Client: The target is a tetratricopeptide repeat-containing protein from Bacteroidales.

Target sequence: MMEKKSYDDLYDALEHCKVDSEEEFELYKEMVAICEDGIKDFRDDLEDDGARGFMPLEVDHYAAPMDNLSRIYMKRGEHDKALHLLEQVMPMYRILEIFEKKYTYQRCYALKAMAECLDKLGRDNMAILCKYELKHLQQEVLESRENAGSCFK

Starting binder sequence: MKEKIEEVIKELEEAAKKKGWTPKIKIKEYSVIVDIIDSATGELLYVYLARLKDENGEPLSLKNTYDILQKVLNIVKEEQ

Backbone model:
Amino acid sequence: MMEKKSYDDLYDALEHCKVDSEEEFELYKEMVAICEDGIKDFRDDLEDDGARGFMPLEVDHYAAPMDNLSRIYMKRGEHDKALHLLEQVMPMYRILEIFEKKYTYQRCYALKAMAECLDKLGRDNMAILCKYELKHLQQEVLESRENAGSCFK
Amino acid sequence: MKEKIEEVIKELEEAAKKKGWTPKIKIKEYSVIVDIIDSATGELLYVYLARLKDENGEPLSLKNTYDILQKVLNIVKEEQ
């Protein structure tokens, strides 16, 4: 069940919080718990091809706190917890980039983080495919920038 | 376009087999899910999940499905 209480309250608290503080970490954990509860139906819908849709803004609303918390976990050496969040975020970025190309950059950074987590966890077989996806995505970004530059000549 | 989808599925299965992997492909009205599994251990190595559903409820086009599968094929075929 989705709590009404406080995504916005937690967001506001984060704006007043010292970067890299224990308060920031605790606030992100609270916010992400709300986000994970909210995406529960999204996962079930994907497996059952259910009807509940997410608006692009709504998907971004869930992805950003999870991505941010994953980086805090990585700084703390908790790569398994970071990986768990990044695995949930990745499908959201793949959806979002269909609508807005800027999310391709977010996916690129998330894939780098996933690959680092997998390497740190000794999961080489899993990391291979993540690194292949990253390689292809980086090439797509590079080609897009080259095409945009030629348009400006 | 259904024929191109069948071809890319076959290519994906063949490319994965060469690496000791088994793809499990689920093509649904609003999503494509590809699991890559280690053929020897049964371990889930990778999930490519792509879903497109907007407020209008439009299903994936055949081209969308093909493009997603082609992306996964390219990933699996990567050598370096």

Consultant: All structures here are computed rather than measured, as is every verdict on whether a mutation strengthens, weakens or maintains binding.

Client: How does the binder fare with L45V, R51G and I75L together?

Consultant: It is predicted to bind far worse than the start. Originally, binder L45 rests against target N125, and binder I75 against target Y132 and E133. Binder R51 touches target L46 and I95 and hydrogen-bonds to the target's R52 backbone. The mutant cannot be placed reliably, and this combination singles out no culprit.

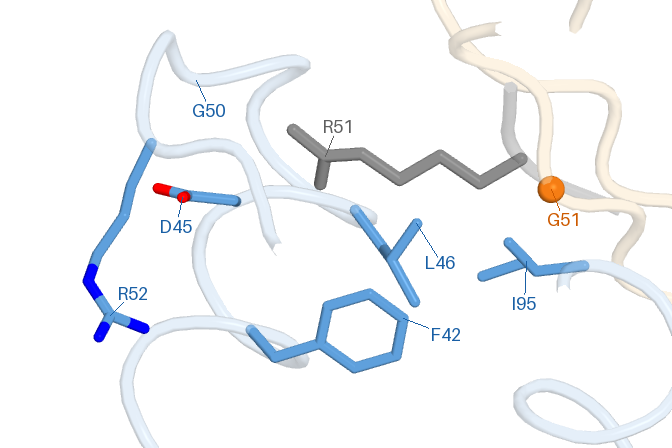
R51G overlaid on the earlier pose near target L46, R52 and I95, with the old side chain gray, the new one orange and target residues blue. Here and below, any dashes link polar atoms that lie close in one sampled model; the discussion ignores those that don't recur across predictions.

Client: What about Y48R, R51D and E78L?

Consultant: Predicted affinity is far lower. Besides changing binder R51, this removes a ring lying against target R94 and E133, and a glutamate that forms a salt bridge with target K135 and a hydrogen bond with H136. No dependable complex emerges, and any of these losses could matter.

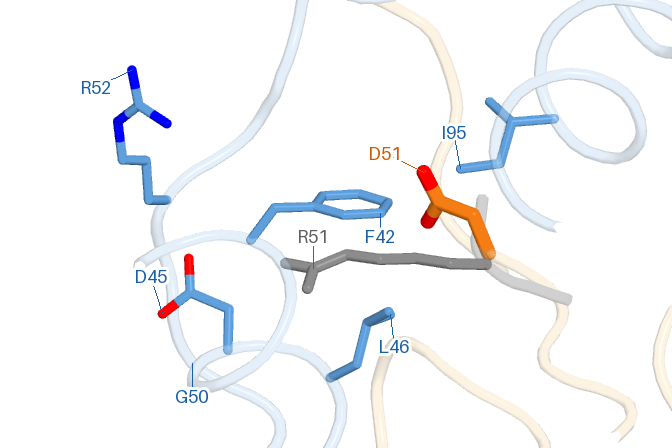
R51D overlaid on the earlier pose, with target D45, L46, R52 and I95.

Client: And W21R alone?

Consultant: This mutant is predicted to bind far worse. The tryptophan, on the binder's first strand, covers target I128 and L129. Arginine's placement is uncertain, but a charged group is probably a poor cover for that hydrophobic patch.

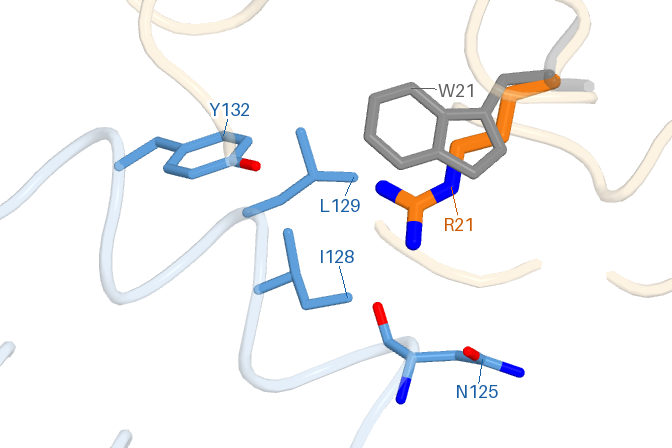
W21R superimposed on the earlier pose beside target I128 and L129.

Client: What does I75L do by itself?

Consultant: Predicted affinity falls sharply, leaving no clear binding mode. The isoleucine sits on the binder's second helix against target Y132 and E133. Leucine is the same size but branches differently, so shape seems important. This mutation could suffice to explain the first mutant's result.

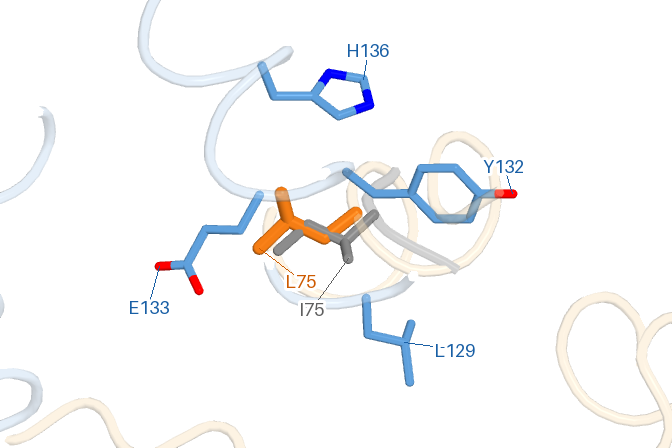
I75L overlaid on the earlier pose beside target Y132 and E133.

Client: How about Y48I, L52Y and N74L?

Consultant: The trio is predicted to bind far worse. In the start, binder Y48 meets target R94 and E133, binder L52 grazes target I98, and the backbone of binder N74 hydrogen-bonds to target H136. Losing the Y48 ring may contribute, but the mutant's arrangement is unresolved and that change is not isolated.

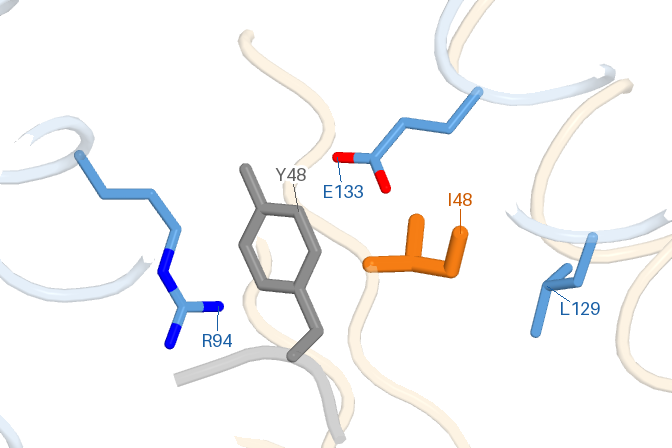
Y48I with target R94, L129 and E133.

Client: What happens with Y46I?

Consultant: Predicted affinity is lower. This tyrosine on the binder's third strand leans on target L129 and hydrogen-bonds to target E133. The mutant has no trustworthy placement, but isoleucine lacks both the ring and the hydroxyl, which plausibly explains the loss.

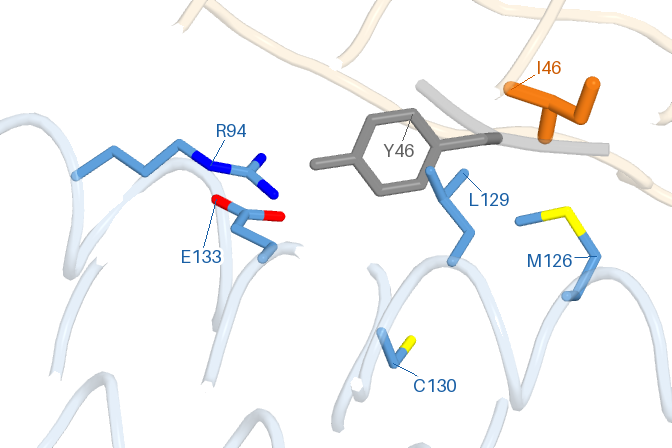
Y46I with target M126, L129 and E133.

Client: And its neighbour, L45Q?

Consultant: That mutant is predicted to bind worse. The leucine lies against target N125. Although glutamine could in principle hydrogen-bond to asparagine, no convincing complex appears, suggesting that leucine's nonpolar packing is more useful.

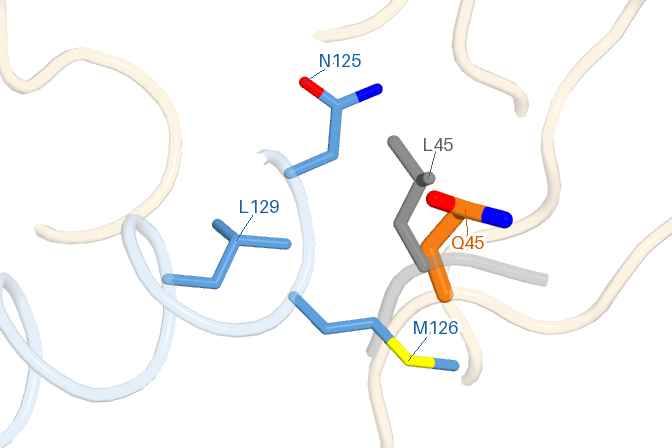
L45Q with target N125, M126 and L129.

Client: What does W21V give?

Consultant: Much lower predicted affinity, with the binder's position left uncertain. Valine is hydrophobic but probably too small to span target I128 and L129. Together with W21R, this suggests a need for a broad nonpolar surface.

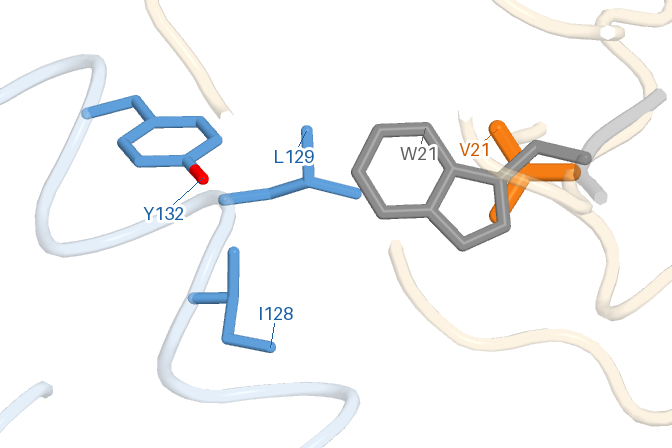
W21V superimposed on the earlier pose near target I128, L129 and Y132.

Client: How does L44A do?

Consultant: It is predicted to bind far worse and has no well-defined docking. This binder loop leucine only brushes target M126, so the contacts do not explain such a large effect.

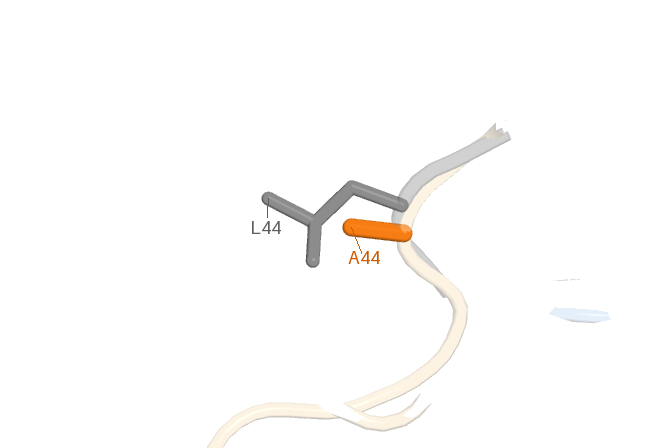
L44A overlaid on the earlier pose, with no target residue near enough to draw.

Client: What about K28N, L45Q and Y46L?

Consultant: Predicted affinity is far lower, and the new contacts cannot be established. Binder K28 originally touches target E47 and D49 and hydrogen-bonds to the E47 backbone. L45Q is already unfavorable alone, and Y46L removes the hydroxyl available to target E133, so the penalties may accumulate.

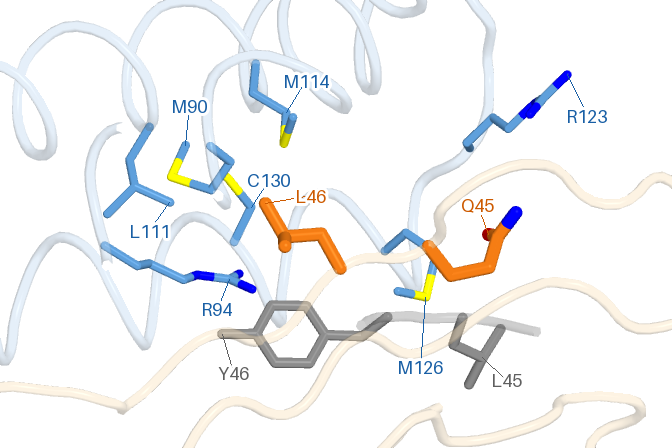
Y46L and L45Q with target R94, M126 and C130.

Client: And Y46R?

Consultant: The mutant is predicted to bind worse. Arginine might pair with target E133, but no reliable structure supports that. As with isoleucine, the likely problem is losing a residue that both covers target L129 and bonds to E133.

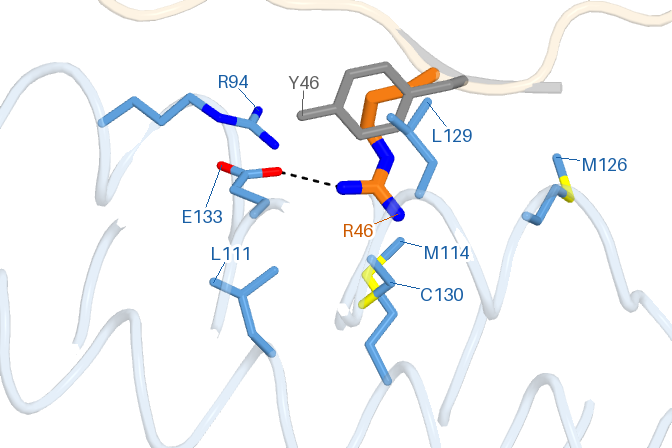
Y46R with target R94, L129 and E133.

Client: What is the effect of E29F?

Consultant: A large drop in predicted affinity. Binder E29 sits in a loop, hydrogen-bonding through its backbone to target D49 despite their like charges. Removing that repulsion sounds helpful, yet the mutant finds no settled position. The contacts leave this unexplained.

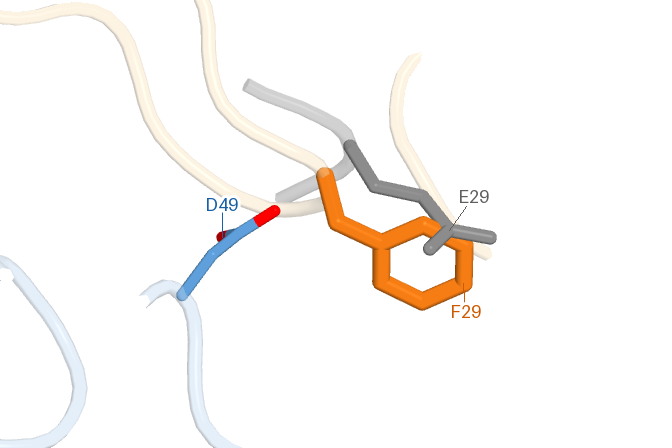
E29F overlaid on the earlier pose beside target D49.

Client: How about L49F?

Consultant: Predicted affinity is about the same, so the start remains the running best. Phenylalanine keeps leucine's contacts with target L46 and P91, adding target E47 and a backbone hydrogen bond to target R94. Losses elsewhere, including binder W21's contact with target I128, may offset those gains.

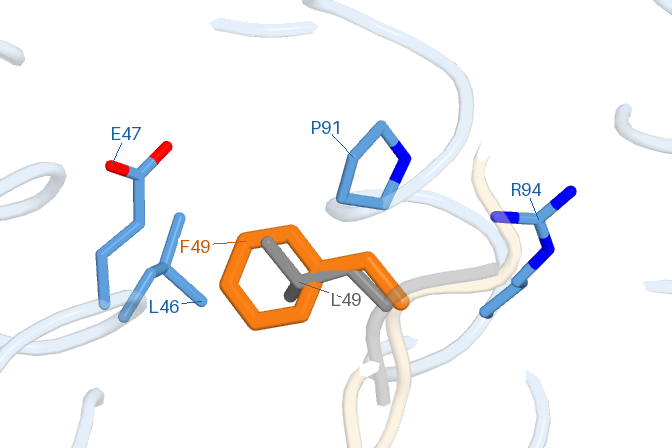
L49F with target L46, E47, P91 and R94.

Client: What does Q80N do?

Consultant: It is predicted to bind better and becomes the running best. The binder's terminal glutamine skims target Y132 and K135, while asparagine skims only Y132. Elsewhere, binder R51 loses its hydrogen bond to the target's R52 backbone. Neither change accounts for the improvement.

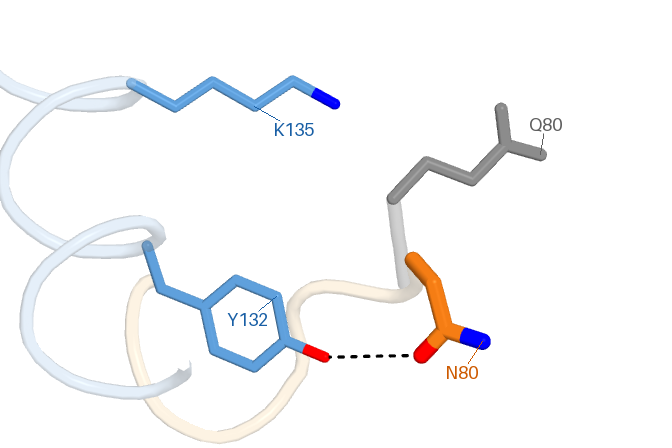
Q80N with target Y132 and K135.

Client: And R51G on top of Q80N?

Consultant: Predicted affinity is higher, and the running best now carries both. In this background, the arginine only grazes target I95 and I98, and glycine makes similarly faint contact with target L46 and I98. Removing a bulky, underused side chain may let the third strand settle. Its presence in the first mutant shows how a combination can hide a potentially useful mutation.

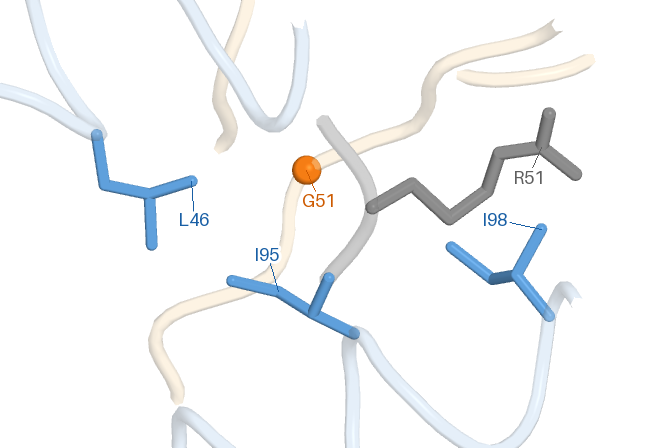
R51G with target L46, I95 and I98.

Client: What about adding L45V, E78N and N80D?

Consultant: That mutant is predicted to bind far worse and cannot be docked with confidence. Binder E78 lies against target Y132, K135 and H136, and neutral asparagine cannot keep its salt bridge to K135. Valine also shortens the side chain facing target N125, while aspartate adds charge near target Y132. Their effects cannot be separated.

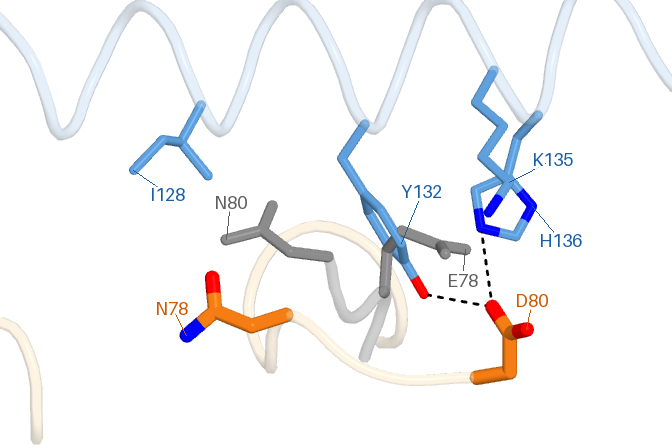
E78N and N80D with target Y132, K135 and H136.

Client: How do L44K, A50T and E55K fare?

Consultant: Together they are predicted to bind better, and all join the running best. Binder positions 50 and 55 previously lack steady contacts; now T50 meets target R94 and K55 lies against target F99, perhaps through its long hydrocarbon stem. Binder K44 brushes target M126 as leucine does, and binder L60 replaces L52 against target I98. The added packing may help, but no single mutation earns the credit.

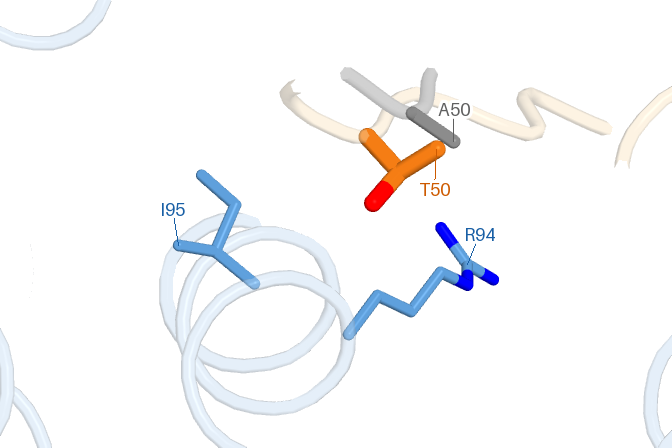
A50T with target R94 and I95.

Client: What happens with L49Q, K53Y and K71R?

Consultant: Predicted affinity is lower, so none is kept. Binder Q49 retains target P91 and the backbone bond to target R94 but loses target L46. Binder Y53 gains firmer contact with target F54, and binder R71 no longer has lysine's proximity to the like-charged target R107. However, binder S31, I33 and L60 lose their respective interactions with target L46, E47 and I98, which may outweigh the gains.

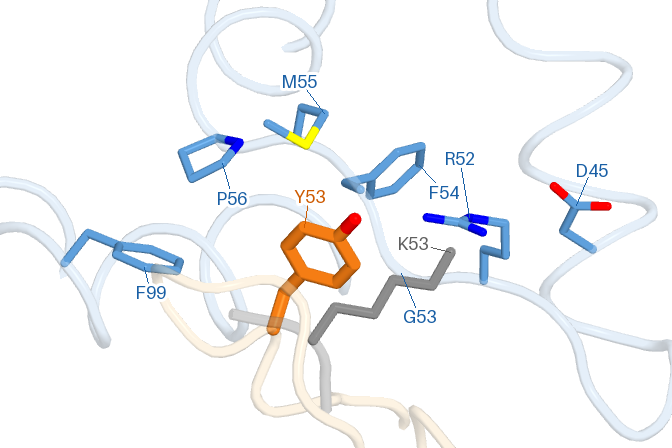
K53Y with target R52, G53, F54 and F99.

Client: And G57W?

Consultant: Predicted affinity is essentially unchanged, and the running best stays. The loop glycine has no stable partner, whereas tryptophan reaches target A51, R52 and G53, and binder E43 gains a salt bridge to target R123. Meanwhile binder L49 loses target L46, and binder Y30 shifts from target D49 to A51, so the changes may cancel.

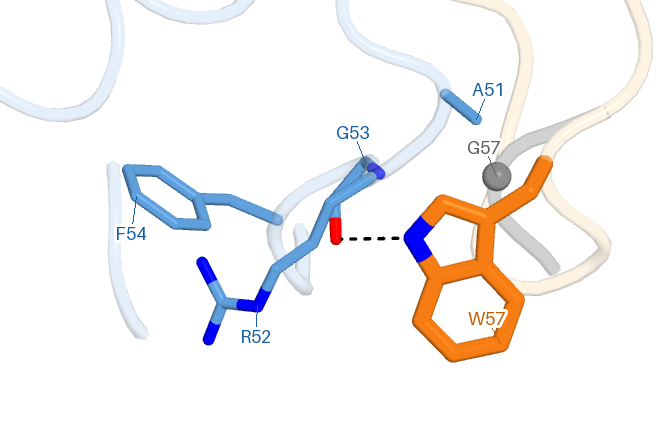
G57W with target A51, R52, G53 and F54.

Client: Which design is best overall?

Consultant: The one carrying L44K, A50T, R51G, E55K and Q80N. It is predicted to bind far better than the start, with a confidently modelled interface.

Its sequence: MKEKIEEVIKELEEAAKKKGWTPKIKIKEYSVIVDIIDSATGEKLYVYLTGLKDKNGEPLSLKNTYDILQKVLNIVKEEN

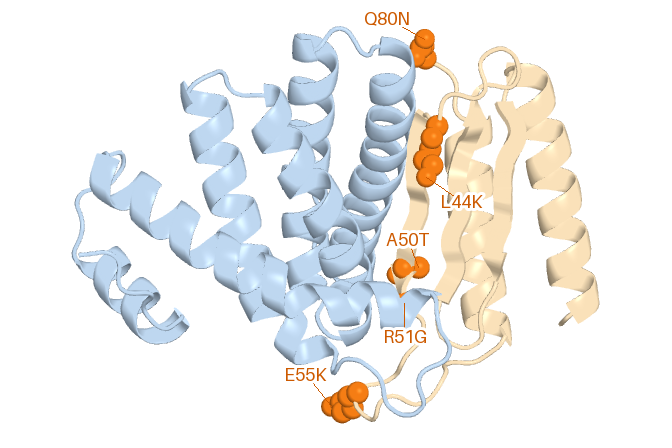
The whole final complex, with the target pale blue, the binder pale orange and side chains that differ from the start as orange spheres.

Client: What does this target want from a binder?

Consultant: The predictions favor closely fitted packing along the target helix from N125 to H136. Single mutations support a large aromatic at binder position 21, leucine at 45, a hydrogen-bonding tyrosine at 46 and isoleucine's particular shape at 75. Binder Y48 against target R94 and E133, and acidic E78 against target K135, also look worth keeping, though that evidence comes from combinations.

Toward target L46 and P91, the predictions favor leucine or phenylalanine at binder 49, with glycine over arginine at 51. Binder K44, T50 and K55 are favored as a group, and asparagine at 80 for unclear reasons.

They argue against shrinking or charging binder W21 and Y46, making L45 polar, or assuming that a conservative swap such as I75L is harmless. Alanine at binder 44 and phenylalanine at 29 are also best avoided, and extra bulk brings no predicted gain here when its new contacts come at the expense of existing ones.